Engineer: This site on a Streptomyces peptidoglycan-binding protein sets a tryptophan and a few aliphatic side chains among charged residues. A binder has to cover the greasy parts while accommodating charges of both signs. How does our 69-residue minibinder manage that?

Target: MKKHLAATLAAVAVFSGLGVTTASTAQANSPCAKASWYTLRSGDRVPLPATSGGSFSCIMGRGAGGEHVKALQWALNRCEGARLDVDGAFGPATESALRTAQSRNGVASDGVYGPNTRNAIRWEIRRSSGSTYCGRLG

Starting binder: QKLSEEEYEAEWEAMLDGYNKVIRQENAAKKKLKKKKNKGKGQKLIDRLEELLDLYDMMFDWFEEHYAQ

Analyst: All structures and outcomes here are computed predictions, with no binding measured. Two binder helices share the work. Binder W12, L16, Y19 and F60 gather around target W74, while binder N20, I23 and R24 meet the target loop from R83 to V86. Acidic binder residues pair with target K70, R78 and R83. Each variant is compared with the template, meaning the best design so far.

Engineer: Does R24N improve complementarity with the target?

Analyst: No, predicted binding is far worse. R24, on the binder's first helix, forms a salt bridge with target D85. Asparagine is shorter and neutral, which probably explains why the variant has no reliable placement.

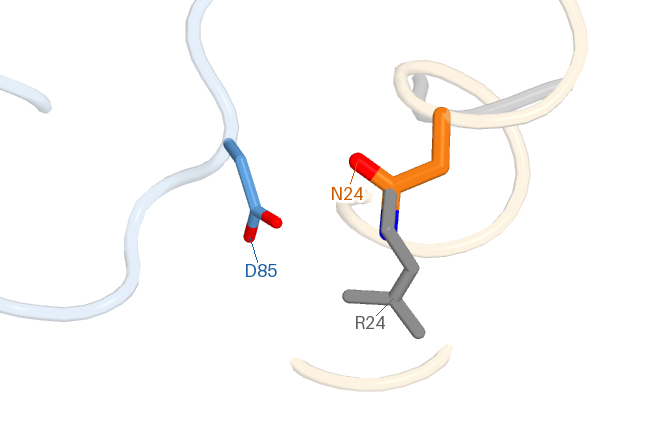
R24N is overlaid on the template's pose near target D85, with the old side chain gray, the new one orange and target residues blue. Here and below, any dashes link polar atoms that lie close in one sampled model; some don't hold up in repeat predictions, and the text doesn't count them.

Engineer: Real talk, is D57A bad news for binding?

Analyst: Yes, predicted binding suffers. Alanine on the second helix still touches target R78 but cannot keep aspartate's salt bridge. The binder shifts, its D61 trades target R78 for R126, and its Y8 and W12 lose their contacts. The charge pair seems to hold the helix in register.

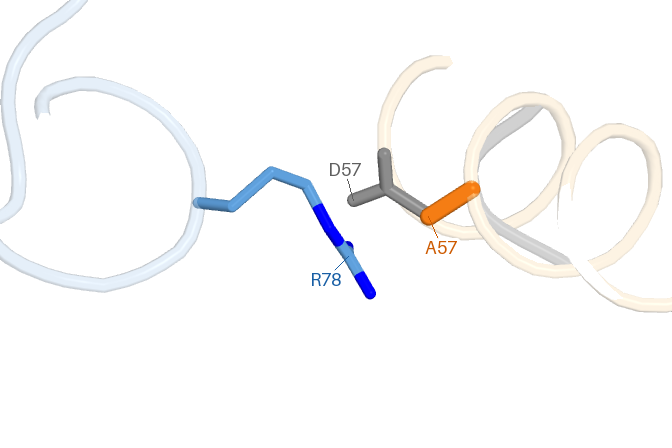
D57A is shown beside target R78, with the old binder laid onto the new pose.

Engineer: Evaluate E9K: better binder, worse binder, or equivalent?

Analyst: About equivalent in the prediction, so the template stays. This first-helix glutamate has no steady partner, and lysine only grazes target E67.

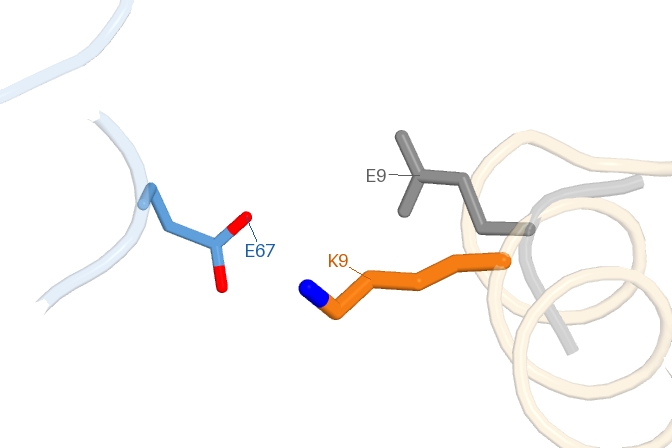
E9K is shown with target E67.

Engineer: Does W12Y/L16N/N20H/E64Y reduce affinity?

Analyst: Yes, predicted affinity drops sharply, and no dependable complex emerges. Binder W12 and L16 normally cover target W74, N20 hydrogen-bonds to the target loop, and E64 lies near target E124. Added polarity around the tryptophan may hurt, but no mutation is isolated.

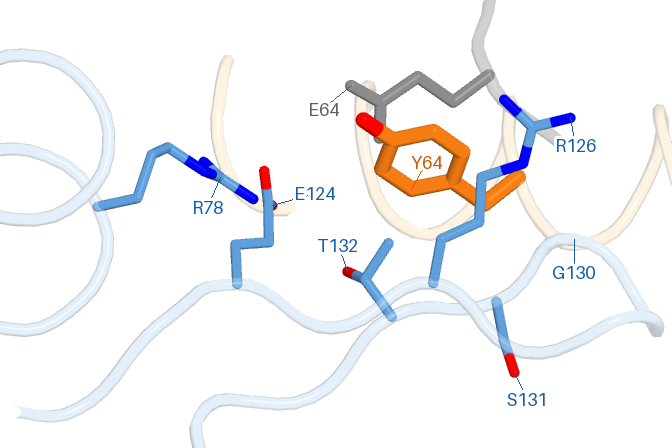
E64Y is shown with target R78, E124, R126 and G130.

Engineer: Does N20V make a better fit?

Analyst: No, modelled binding is much worse, with no trustworthy docking. Binder N20 hydrogen-bonds to target D85 and the backbone of V86. Valine is similar in size but its side chain cannot make those bonds, suggesting that the amide matters.

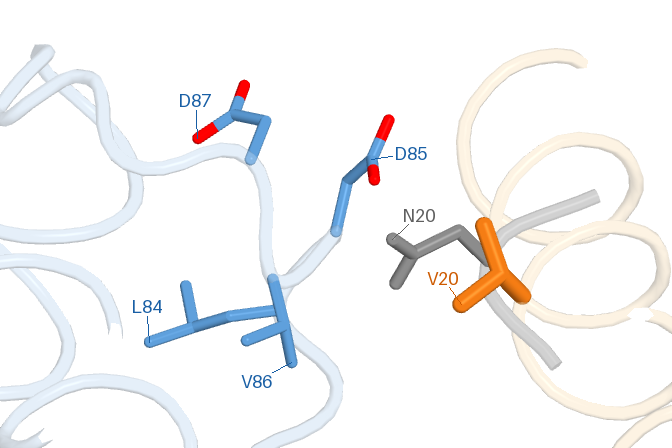
N20V is shown against target L84, D85, V86 and D87.

Engineer: Is E64S bad news?

Analyst: No, good news: predicted binding rises, and this becomes the template. Near the end of the second helix, serine removes a negative charge beside target E124 and hydrogen-bonds to the backbone of target G130. Both effects plausibly help, though the earlier group containing E64Y shows that removing the charge guarantees nothing. Binder E9 and E65 also gain contacts with target H4 and S131, while binder Y8 loses its bond to target R126.

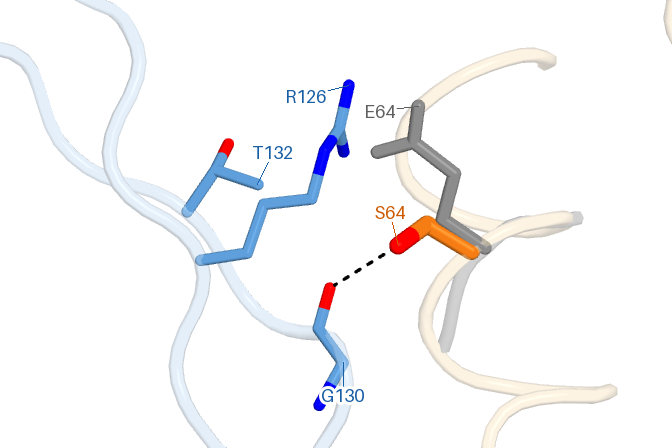
E64S is shown with target R126, G130 and T132, the old binder laid onto the new pose.

Engineer: Is E9P/Y19F/R24K/L53F better, worse or equivalent?

Analyst: Far worse as computed, with no settled placement. Proline replaces a glutamate touching target H4 and A7 and may distort the first helix. Y19F removes the hydroxyl that can bond to target N77, while R24K and L53F alter the partners of target D85 and R83. Any of these could contribute.

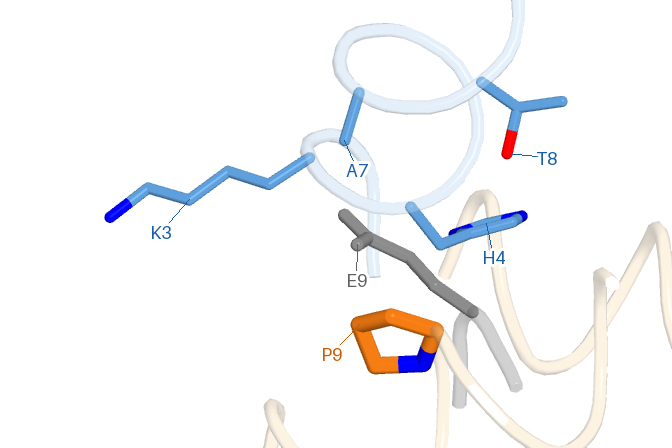
E9P is overlaid on the template's pose near target K3, H4, A7 and T8.

Engineer: Does D54E reduce affinity?

Analyst: No, predicted affinity seems steady, and the mutation is not kept. This second-helix aspartate only brushes target R83, and the longer glutamate finds no lasting partner.

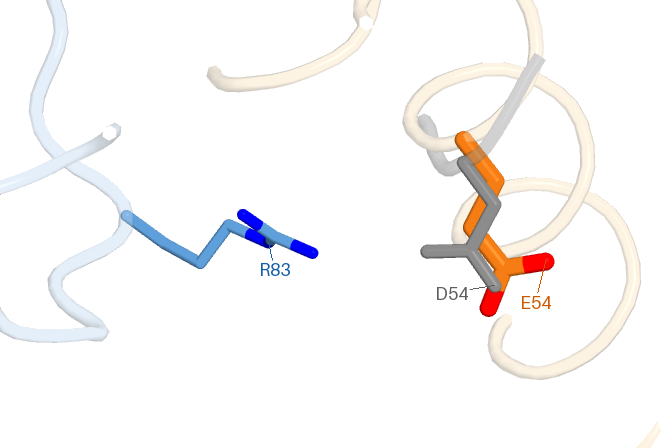
D54E is shown with target R83.

Engineer: Does Y8L/R24K/D57W/E65Q improve complementarity?

Analyst: No, predicted binding worsens greatly and the docking becomes uncertain. D57W puts a bulky ring where a salt bridge to target R78 belongs, a reasonable suspect given D57A. However, the other mutations change residues touching target H4, D85 and S131, so the cause stays open.

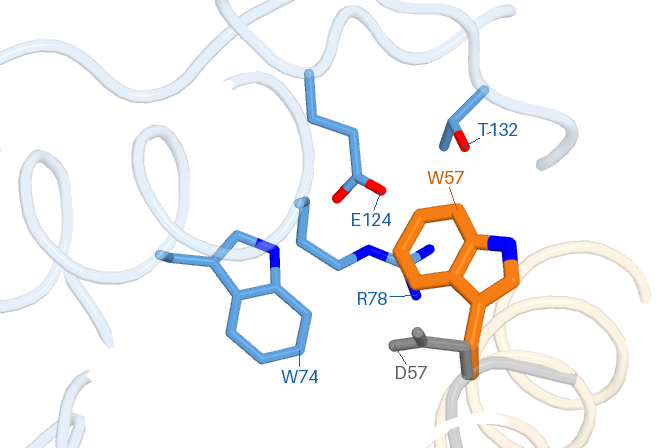
D57W is overlaid on the template's pose near target W74, R78, E124 and T132.

Engineer: Is E5Y/N20F/D54W/S64H bad news?

Analyst: Yes, modelled binding suffers badly, leaving no credible arrangement. Binder E5 and D54 hardly reach the target, but N20 and S64 hydrogen-bond to its backbone at V86 and G130. Larger rings may not suit those close polar contacts, though their effects cannot be separated here.

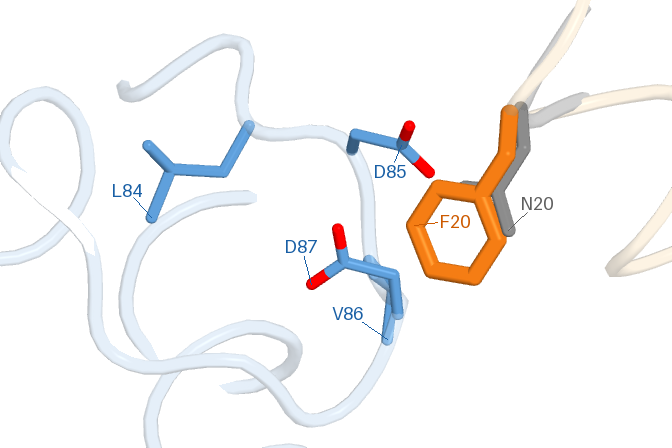
N20F is overlaid on the template's pose beside target L84 through D87.

Engineer: Evaluate W12F/L55A/M58R/A68G.

Analyst: A better binder by prediction, and the new template, with E64S retained. In the outgoing template, binder W12 rests against target L5. Now the pose shifts and F12 meets target W74, an aromatic partner. Binder Y8 regains its bond to target R126, although binder E13 comes near the like charge of target E67. Binder positions 55 and 58 have no steady contact before or after, and loop position 68 only skims the target. The gain belongs to the set.

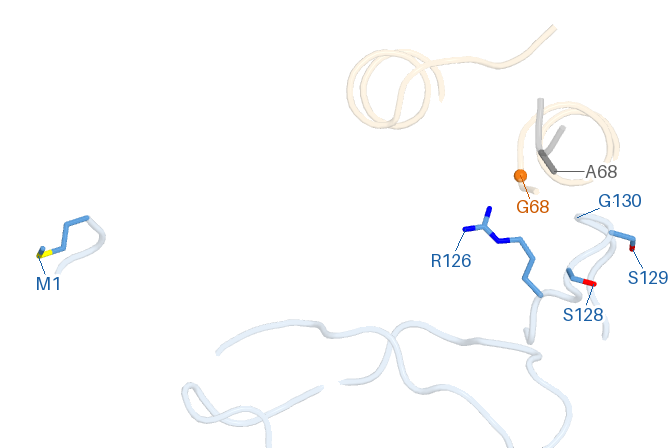
A68G is shown with target R126, S128, S129 and G130.

Engineer: Does I23Y lower affinity?

Analyst: Yes, expected affinity falls steeply, with no reliable pose. Binder I23, on the first helix, nestles against target R83 and L84, where tyrosine is probably too large.

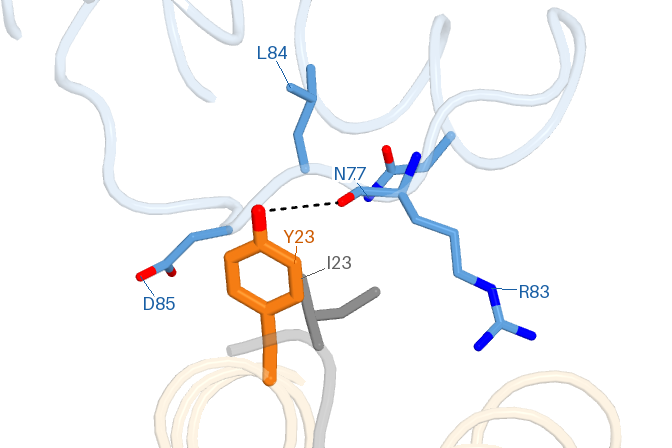
I23Y is shown with target N77, R83, L84 and D85.

Engineer: Does I23V improve the fit?

Analyst: No, predicted binding is essentially unchanged, so isoleucine stays. The smaller valine touches target L84 and D85 in a shifted pose. Target R83 loses its bonds to binder E26 and N27 but gains a salt bridge with binder D57, which may compensate.

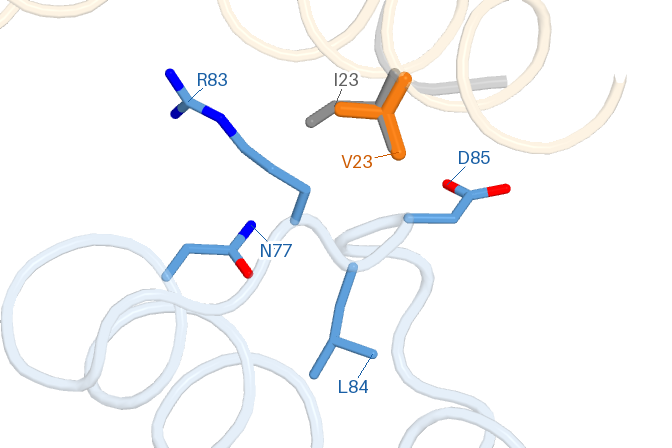
I23V is shown with target N77, R83, L84 and D85.

Engineer: Real talk, is E9K/I23V/K31A/L33K bad news?

Analyst: Yes, computed binding suffers severely, and the complex is poorly defined. The contacts don't explain it: binder E9, K31 and L33 have no steady target partners, and I23V alone is tolerated.

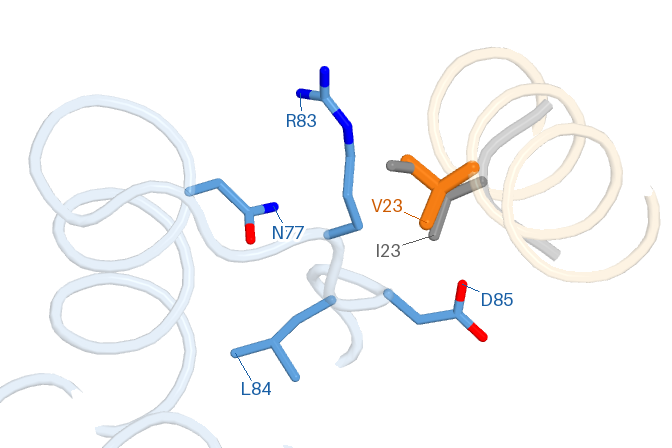
I23V is shown in this combination near target N77, R83, L84 and D85.

Engineer: And E6A/I23V/K31A/E51K: better, worse or equivalent?

Analyst: Roughly equivalent as modelled, and not carried forward. Binder V23 keeps target L84 but leaves R83, and the other mutated positions make no steady contact. Since I23V and K31A are tolerated here, the previous loss may involve L33K or that particular combination.

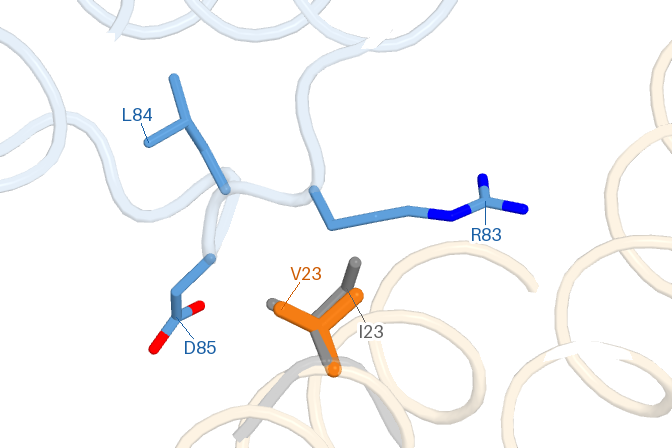
I23V is shown with target R83, L84 and D85, the old binder laid onto the new pose.

Engineer: Does E26F reduce affinity?

Analyst: No, predicted affinity holds about level, and the template stays. The first helix swaps a salt bridge to target R83 for a ring lying against it, and binder Y19 slips off target W74. Arginine pairs well with aromatic rings, which may offset the losses.

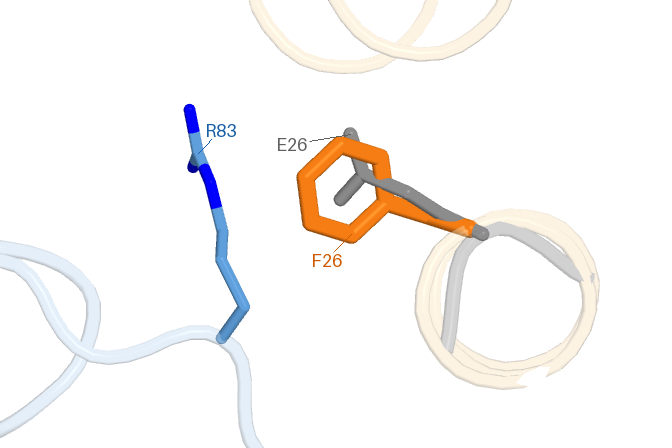
E26F is shown with target R83.

Engineer: Does F60I improve complementarity?

Analyst: No, predicted binding is far worse. Isoleucine on the second helix still touches target W74, though binder D57 loses a backbone hydrogen bond with target R78. That hardly explains so large a drop, but a branched side chain may match the tryptophan less well than a flat ring.

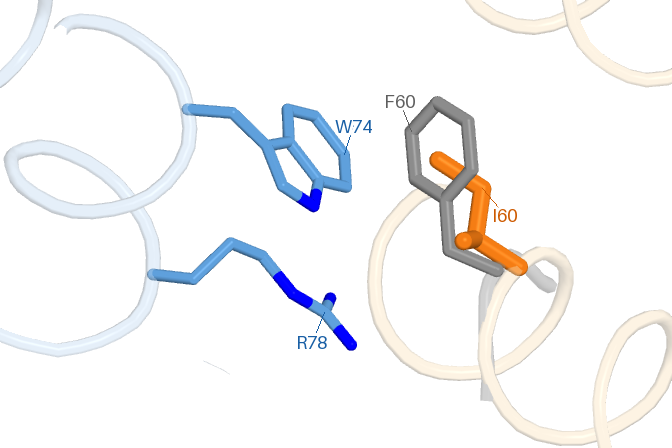
F60I is shown with target W74 and R78.

Engineer: Is F60H bad news?

Analyst: Yes, predicted binding suffers heavily. Histidine keeps contact with target W74 and hydrogen-bonds to target R126, but the binder moves. Despite new contacts elsewhere, its Y8 and D61 lose their bonds to target R126 and R78. Together with F60I, this suggests the position needs a ring that is also nonpolar.

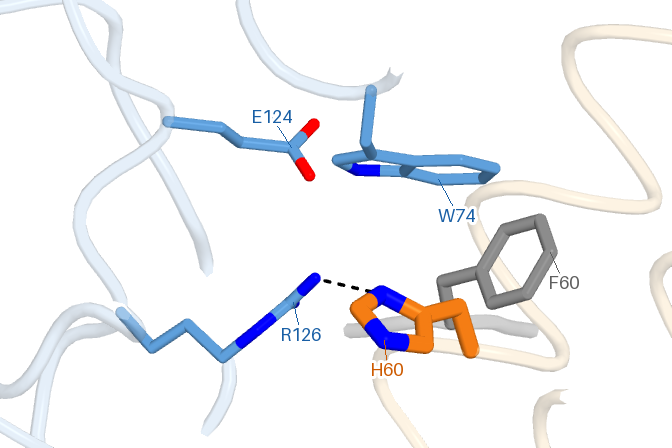
F60H is shown with target W74, E124 and R126, the old binder laid onto the new pose.

Engineer: Evaluate N20G/I23R/L53F/Q69I.

Analyst: A much worse binder in the prediction, with no convincing placement. N20G removes the amide that bonds to target V86, I23R brings positive charge beside target R83, and L53F enlarges another neighbour of that arginine. Q69I replaces a loop residue bonded to the backbone of target S129. Each is a plausible cause.

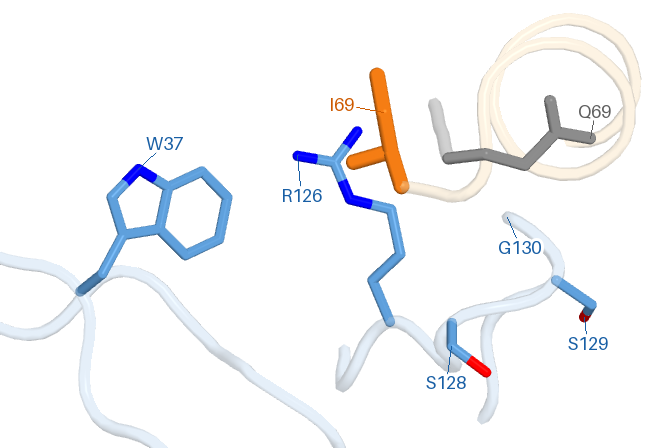
Q69I is overlaid on the template's pose near target W37, R126, S128, S129 and G130.

Engineer: Which design comes out best?

Analyst: The one carrying W12F/L55A/M58R/E64S/A68G. It is predicted to bind far better than the start, with a confidently modelled interface.

Final binder: QKLSEEEYEAEFEAMLDGYNKVIRQENAAKKKLKKKKNKGKGQKLIDRLEELLDAYDRMFDWFSEHYGQ

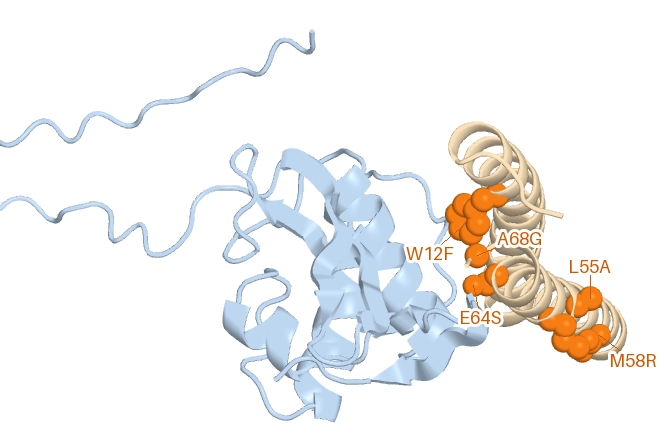
The final complex shows the target in pale blue and the binder in pale orange, with side chains that differ from the start as orange spheres.

Engineer: So what does this target want from a binder?

Analyst: The predictions favor a hydrophobic cover for target W74, made from binder F12, L16, Y19 and F60, with the clearest evidence for a nonpolar ring at 60. Along the target's R83 to V86 loop, they favor a hydrogen-bonding asparagine at binder position 20, a compact aliphatic residue at 23 and arginine at 24. On the second helix, they favor aspartate at 57 facing target R78, and a small, neutral, polar residue at 64 near target E124 and G130. Binder positions 26 and 54 appear more forgiving. The changes they disfavor are bulk at 23, isoleucine or histidine at 60, loss of the amide at 20, an acid at 64, and breaking the salt bridges to target D85 and R78.